Designing an antibody against a Thioclava DUF1413 protein

The site on this DUF1413 domain-containing protein from Thioclava posed a problem of mixed chemistry. Its largely helical surface set leucine, isoleucine and phenylalanine among arginines and acidic residues, so a binder had to cover nonpolar carbon while leaving the neighbouring charges either partnered or in water. The structures and effects described here were all computed, and none was measured.

Target sequence: MTLTDTLHHFTNRLTGHPQGPFHLHDIYGPQWAAFSVEDKLRLGRDFLIHVRQGAIPQVHDSGQSDLQGRVFVKG

Starting antibody Fv: VH: EVQLQQSGTVLARPGTSVKMSCKASGYTFTESFIHWVKQRPGQGLEWIGSIYVGNGVTNYKQKFKGKAKLTAVTSASTAYMEVNSLTNEDSAVYYCTRGTFLSPSDYWGQGTLVTVSA VL: DIQMTQTTSSLSASLGDRVTIGCRASQDIEVFLNWYQQKPDGAVRLLIYYADYLASGVPSRFSGSGSGTHFSLTISNLEQEDIGTYFCHQLDNPPFTFGSGTKLEIK

This is the structural model for those sequences.
Amino acid sequence: MTLTDTLHHFTNRLTGHPQGPFHLHDIYGPQWAAFSVEDKLRLGRDFLIHVRQGAIPQVHDSGQSDLQGRVFVKG
Amino acid sequence: EVQLQQSGTVLARPGTSVKMSCKASGYTFTESFIHWVKQRPGQGLEWIGSIYVGNGVTNYKQKFKGKAKLTAVTSASTAYMEVNSLTNEDSAVYYCTRGTFLSPSDYWGQGTLVTVSA
Amino acid sequence: DIQMTQTTSSLSASLGDRVTIGCRASQDIEVFLNWYQQKPDGAVRLLIYYADYLASGVPSRFSGSGSGTHFSLTISNLEQEDIGTYFCHQLDNPPFTFGSGTKLEIK
């Protein structure tokens, strides 16, 4: 699986995801387990930057993390 | 290969406007930010603003709001910056740089020199 | 606005040296900091992103570290081609500000 394929899956899954709080792994689903720790961190950091800069306007950063990672909110 | 090709040197009079371009190639333009950065002679880099090409959302440093305008034409794979009401303080090299998913701000244009003189 | 401070404006070093350049943020920016090199001809290159990730094609003698408010760029085994000015840049919140730069010269 390439990171480009992951981006396409992310976009499609986010569109259909319910409103409310979520973690990045909720959108990636089973594919998340296949990523290395390094790739998971890079994906999370990059997603946060895209949210903060307005690339994904239906999502905002809650500013909070829990044991499963950073919490985002689909509005 | 990824390229950002910027428009050529501008010699301008005070009080006029300049519109410069940043033509992108080698990647999916609509899935990117384009950031613009100012550098006066012998000085550091100053972030002006950004545009996310896919939805047109812009962010500006406060001093550039109303001074600089960022746009993009997706069919031409080109981002633009217009700077109005030029003064000597606008004489600078202006860079564009892209940011994409998992490739943050990794490619820069060659810069556009703007010289404002009476 | 988040202020980015590079207290060392210029630095002289010898070939083969290990050089460390610091950068301080005026507030917690987590890991959202990049390092750039500007060559004497004006060309700008990404070296390190998100504090410690090495950018594609950048020699492994470059490394980054830090989080929160204190960050550093280390160049091991300094080479002639490393001449230039090094900028930190925060990506946490707009306006996305740069440090003032640290000019590196070879003795």
């Amino acid at each position: 699986m390439t990171l480009t394929d992951t981006l396409h899956h992310f976009t499609n899954r986010l569109t259909g995801h319910p409103q409310g709080p979520f973690h990045l792994h909720d959108i990636y689903g089973p594919q998340w387990a296949a990523f290395s720790v390094e790739d998971k961190l890079r994906l999370g950091r990059d997603f946060l930057i895209h949210v903060r800069q307005g690339a994904i306007p239906q999502v905002h950063d809650s500013g909070q993390s829990d044991l499963q990672g950073r919490v985002f909110v689909k509005g | 290969e990824v390229q950002l090709q910027q428009s050529g040197t501008v010699l301008a009079r005070p009080g006029t406007s300049v519109k410069m371009s940043c033509k992108a190639s080698g990647y999916t333009f609509t899935e990117s930010f384009i950031h613009w950065v100012k550098q006066r002679p012998g000085q550091g880099l100053e972030w002006i603003g950004s545009i996310y090409v896919g939805n047109g959302v812009t962010n500006y440093k406060q001093k550039f709001k109303g001074k600089a305008k960022l746009t993009a034409v997706t069919s031409a794979s080109t981002a633009y910056m217009e700077v109005n009401s030029l003064t000597n303080e606008d004489s600078a090299v202006y860079y564009c740089t892209r940011g994409t998913f998992l490739s943050p701000s990794d490619y820069w244009g060659q810069g556009t020199l703007v010289t404002v003189s009476a | 606005d988040i202020q980015m401070t590079q207290t060392t404006s210029s630095l002289s070093a010898s070939l083969g040296d290990r050089v460390t350049i610091g950068c301080r943020a005026s507030q917690d920016i987590e890991v959202f900091l990049n390092w750039y090199q500007q060559k004497p001809d004006g060309a700008v290159r990404l070296l390190i992103y998100y504090a410690d990730y090495l950018a594609s094609g950048v020699p492994s003698r470059f490394s980054g570290s830090g989080s929160g408010t204190h960050f550093s760029l280390t160049i091991s085994n300094l080479e002639q081609e490393d001449i230039g000015t090094y900028f930190c840049h925060q990506l946490d919140n707009p306006p996305f500000t740069f440090g003032s730069g640290t000019k590196l010269e070879i003795k």

Numbering runs sequentially along each chain, and binder residues are labelled heavy or light. In the starting model, heavy CDR-H3 lay against the target's leucines and D46, while heavy F33 met target H50, Q53 and A55. The light chain faced the target's arginines with aromatic and acidic side chains. Each variant was made from, and compared with, the current lead, initially the starting design.

The heavy F101I/L102K variant was expected to bind much more weakly than the current lead. In CDR-H3, heavy F101 had rested on target L7, L43, D46 and H50, and heavy L102 on target L3, R42, L43 and D46. No reliable pose emerged, so the new contacts were unknown. Losing the ring, or placing a positive charge among leucines and near an arginine, may have been responsible.

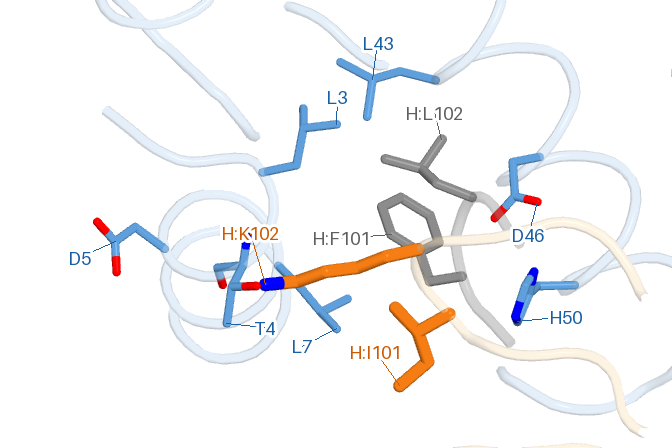
Heavy F101I/L102K overlaid on the earlier pose near target L3, L7, L43, D46 and H50, with old side chains gray, new ones orange and target residues blue. Only one of the repeated predictions is pictured each time, with dashes for its possible hydrogen bonds; some don't hold up in repeat predictions, and the text doesn't count them.

The heavy V57H/light D92E variant was predicted to bind far less avidly than the current lead. Heavy V57 in CDR-H2 had only grazed target Q53 and G54, whereas light D92 in CDR-L3 had held target R52 by a salt bridge and a backbone hydrogen bond. The variant could not be placed reliably. Glutamate kept the charge but may have reached too far, or histidine may have crowded the edge of the site.

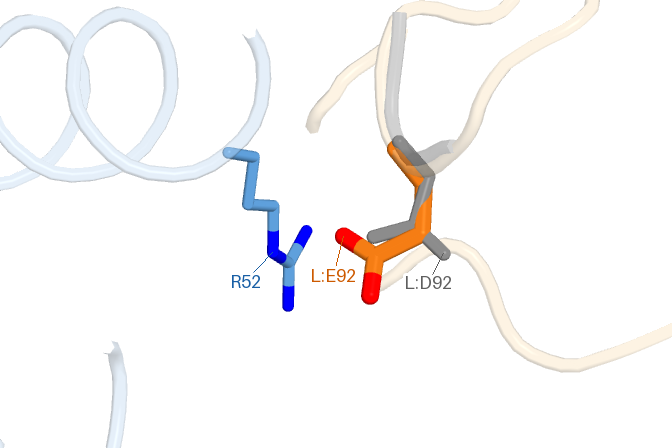
Light D92E beside target R52, overlaid on the earlier pose.

For heavy V57I/light L91V, computed binding was much weaker than that of the current lead. Both original residues had been marginal, with heavy V57 skirting target Q53 and G54, and light L91 in CDR-L3 skirting target I49 and Q53. These light contacts did not explain why such conservative edits left no dependable pose.

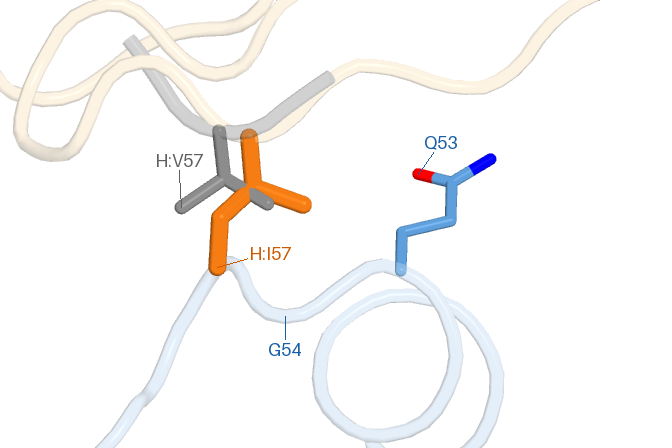
Heavy V57I with target Q53 and G54.

Heavy Y52F/light Y50W was judged likely to be very detrimental to binding. Heavy Y52 in CDR-H2 had leaned on target A55. Light Y50 in CDR-L2 had covered target R45, D46 and I49 and hydrogen-bonded to D46. With the variant's position unresolved, one could only suggest that tryptophan was too bulky for that surface, or that the heavy chain missed its hydroxyl.

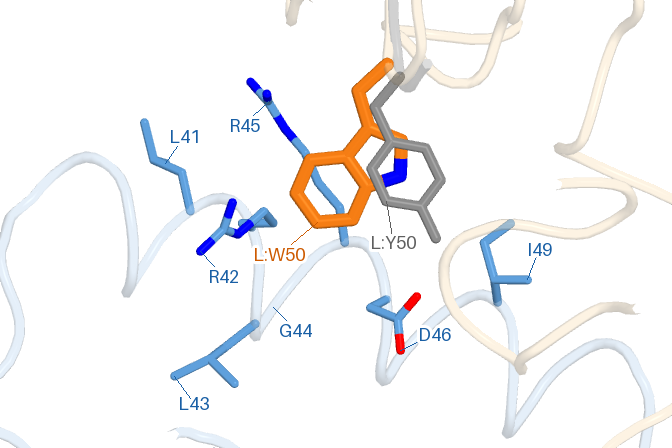
Light Y50W overlaid on the earlier pose near target R42, R45, D46 and I49.

Against the current lead, the modelled hold of heavy L102Q/light F32K was far looser. Heavy L102 had sat beside the target's leucines, and light F32 in CDR-L1 had covered target R45, L48 and I49. No credible complex was obtained. Both edits put polar groups against nonpolar carbon, and the lysine might also have been repelled by target R45.

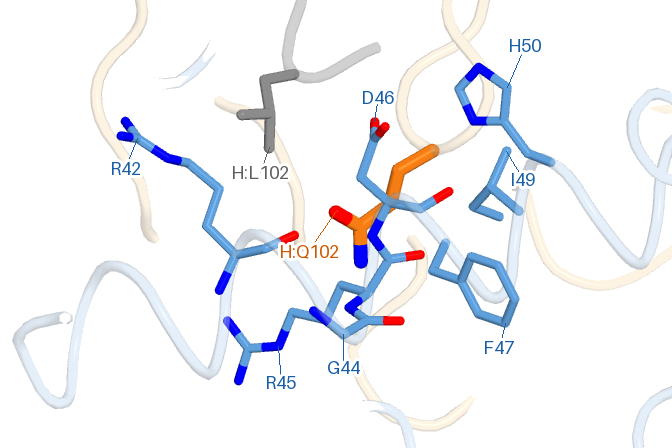
Heavy L102Q overlaid on the earlier pose near target R42, R45 and D46.

Heavy F101M/light Y53L was predicted to destabilize the complex greatly. Besides the heavy F101 ring, it removed light Y53 of CDR-L2, which had lain along target E38, R42 and R45 and hydrogen-bonded to the E38 backbone. The new contacts could not be established. Methionine and leucine preserved hydrophobicity, but perhaps could not replace the broad, flat faces of the rings.

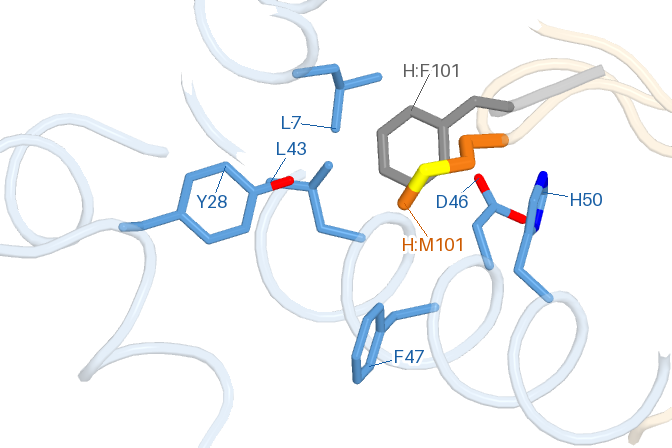
Heavy F101M among target L7, L43, D46, F47 and H50.

The heavy N55R/L102G variant was expected to show far weaker binding than the current lead. Heavy N55 in CDR-H2 had hydrogen-bonded to the backbone of target G54, a task suited to a short amide and possibly awkward for a long, charged arginine. Glycine removed the side chain that heavy L102 had laid on target L3 and L43. No trustworthy pose remained, and the two effects could not be separated.

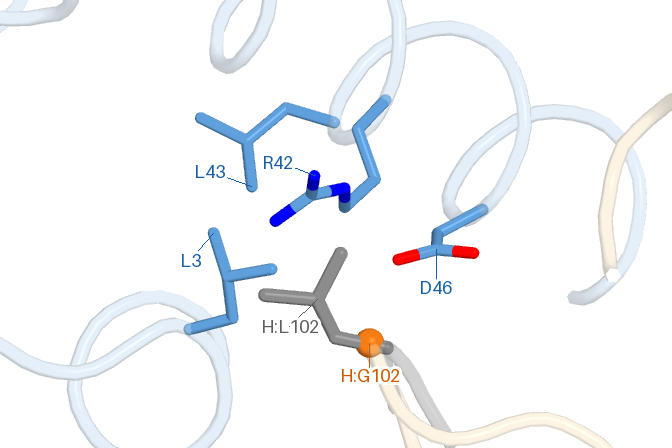
Heavy L102G with target L3, R42, L43 and D46.

The light E30D/Y53D variant was predicted to bind much less avidly than the current lead, and its placement was uncertain. Light E30 in CDR-L1 had formed a salt bridge with target R70, which the shorter aspartate might have failed to reach. At light position 53, an acid could seem a good partner for target R42 and R45, but it gave up the ring and approached the negative charge of target E38.

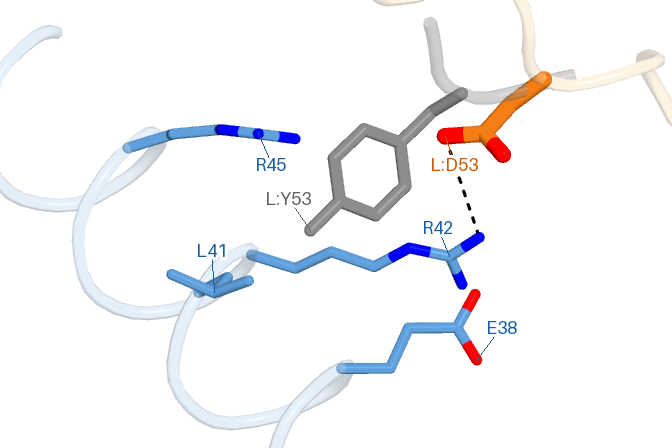
Light Y53D with target E38, L41, R42 and R45.

For heavy F101T/light F96L, computed binding fell far below that of the current lead. Heavy F101 had covered the patch around target L7 and L43, and light F96 in CDR-L3 had rested on target Q53. No convincing pose was found. Both replacements were smaller and nonaromatic, so lost surface coverage was a plausible cause.

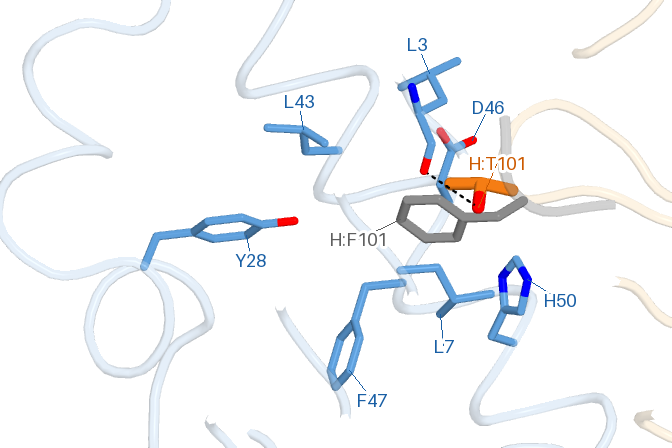
Heavy F101T among target L3, L7, L43, D46, F47 and H50.

Heavy V57L/light Y50V was judged likely to harm binding severely, and it yielded no settled pose. Heavy V57 had made little contact, whereas light Y50 had stretched across target R45, D46 and I49. A short, branched valine probably could not cover that span, although the heavy edit might also have contributed.

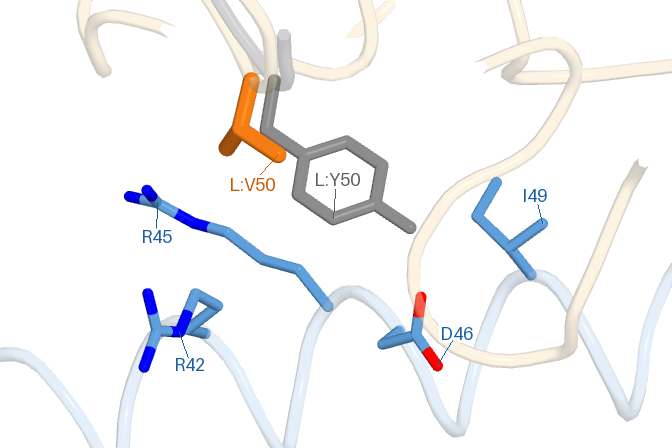
Light Y50V overlaid on the earlier pose near target R42, R45, D46 and I49.

The predicted hold of light E30D/L91F was much looser than that of the current lead. The acid paired with target R70 was again shortened, while a larger ring replaced a leucine that had just brushed target I49 and Q53. A strained salt bridge or crowding was conceivable, but no dependable pose was available to distinguish them.

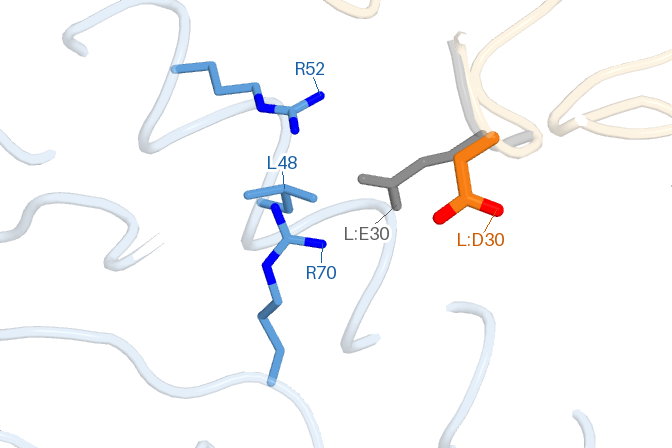
Light E30D overlaid on the earlier pose near target L48, R52 and R70.

Heavy Y52F/light V31F was computed to destabilize the complex severely. Light V31 in CDR-L1 had fitted against target R45, where a ring may have been too large. The variant could not be positioned with confidence. Heavy Y52F had now appeared in two unfavourable pairs, but its original contact with target A55 gave no clear reason for needing the hydroxyl.

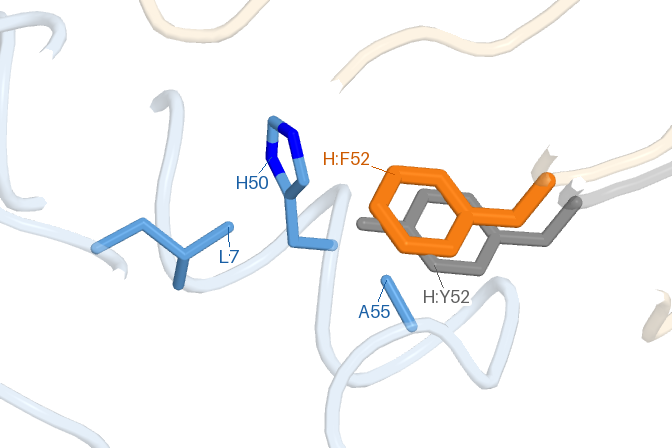
Heavy Y52F with target L7, H50 and A55.

The heavy T28N/G99Q variant was expected to bind more strongly than the current lead. Heavy position 28 in CDR-H1 made no lasting target contact before or after. In CDR-H3, heavy G99 had made none either, but the glutamine hydrogen-bonded to target Q53, as paired amides readily do. Heavy F101 also gained contact with target F47. Meanwhile light Y50 lost target I49, light D52 lost its salt bridge to target R45, and light Y53 lost its bond to the target E38 backbone. The new amide pairing was the likelier source of the gain, though neither edit was tested alone. Both were carried forward.

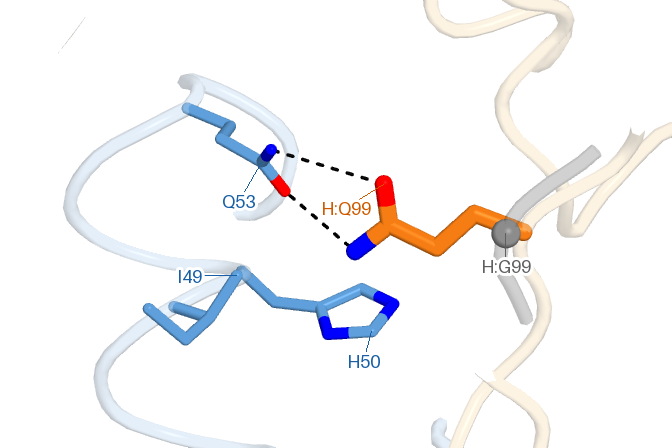
Heavy G99Q with target I49, H50 and Q53.

The heavy Y52P/light F32Q variant was predicted to bind far less avidly than the new lead. It removed the rings that had met target A55 and target R45, L48 and I49, and left no reliable pose. Proline may have distorted CDR-H2, while glutamine, like lysine earlier, was presumably a poor cover for leucine and isoleucine.

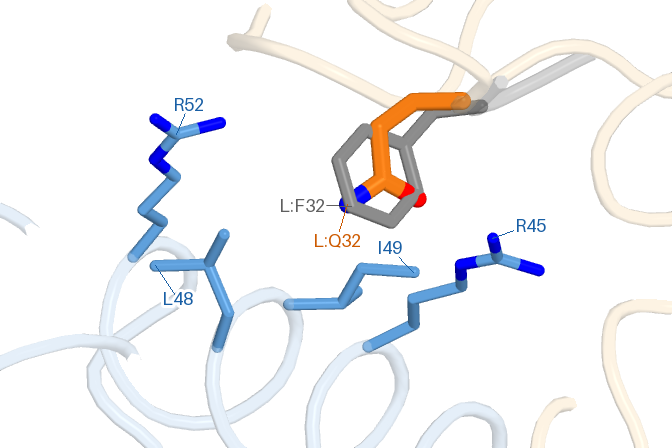
Light F32Q with target R45, L48, I49 and R52.

For light Y50F/P94I, computed binding was stronger than that of the current lead. Light F50 still lay on target R45 and D46, but without the hydrogen bond to D46. In CDR-L3, light P94 had made no persistent contact, and the isoleucine only grazed target R52. These contacts did not readily explain the gain, although replacing proline might have relaxed the loop. Both edits were kept in the current lead.

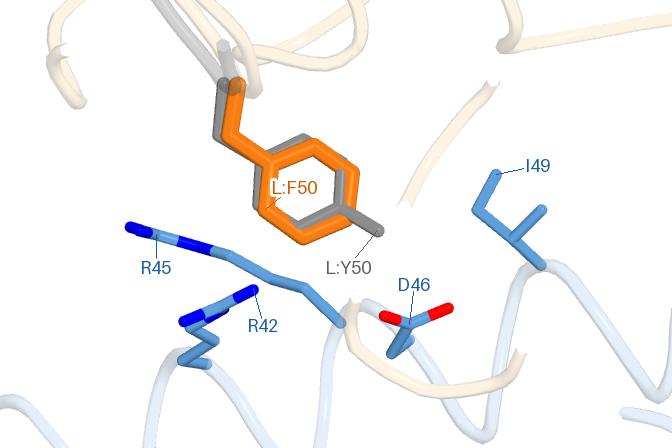
Light Y50F with target R42, R45, D46 and I49.

Heavy L102G/light F50Y was judged likely to be about neutral for binding, and the lead was retained. Heavy G102 lost the leucine's packing but kept the backbone hydrogen bond to target D46. Light Y50 regained its bond to target D46 and its contact with I49, and light Y53 again bonded to the target E38 backbone. Gains may have offset losses. Since the leucine was dispensable here, heavy N55R became the stronger suspect in the earlier N55R/L102G result, although the backgrounds differed.

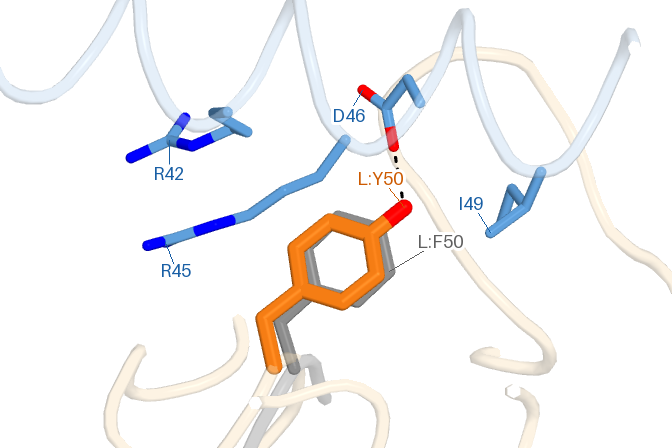
Light F50Y with target R42, R45, D46 and I49.

The best design overall therefore carried heavy T28N/G99Q and light Y50F/P94I, and was predicted to bind far better than the start. In its interface, modelled with moderate confidence, heavy E31 also hydrogen-bonded to target H8, and heavy F101 extended to target T6 and F10.

Final design: VH: EVQLQQSGTVLARPGTSVKMSCKASGYNFTESFIHWVKQRPGQGLEWIGSIYVGNGVTNYKQKFKGKAKLTAVTSASTAYMEVNSLTNEDSAVYYCTRQTFLSPSDYWGQGTLVTVSA VL: DIQMTQTTSSLSASLGDRVTIGCRASQDIEVFLNWYQQKPDGAVRLLIYFADYLASGVPSRFSGSGSGTHFSLTISNLEQEDIGTYFCHQLDNIPFTFGSGTKLEIK

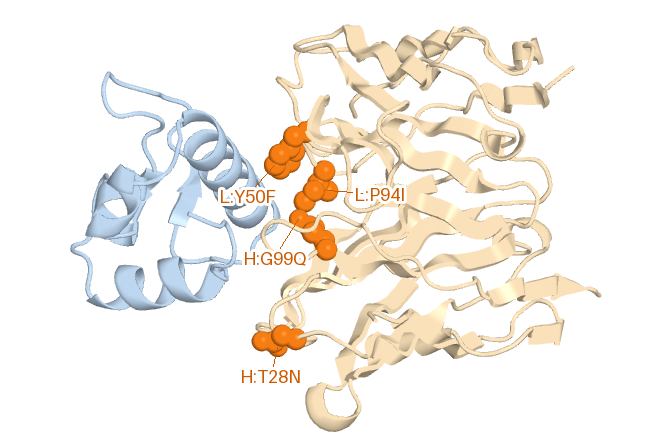
The whole final complex, with the target pale blue, the binder pale orange and side chains that differ from the start as orange spheres.

Since every edit came in a pair, conclusions about single positions remained inferences. The predictions favored an aromatic ring at heavy 101, against target L7, F10, L43 and F47, and a backbone hydrogen bond from heavy 102 to target D46. Around target Q53 and G54, the best design used amides at heavy 55, 59 and 99, with phenylalanines at heavy 33 and light 96 and tyrosine at heavy 52 nearby. Along the face from target R42 to I49, the predictions favored rings at light 32, 50 and 53, with phenylalanine or tyrosine serving at light 50. They also favored keeping light E30 and D92 at their original lengths, opposite target R70 and R52.

The changes to avoid, by the same predictions, were replacing those rings with nonaromatic residues, putting polar or charged side chains against the target's leucines, and adding bulk at light 31 or 50. Even conservative edits at heavy 57 and light 91 appeared only in unfavourable pairs. Both predicted gains came from pairs that preserved the aromatic rings and included a position that had not yet engaged the target.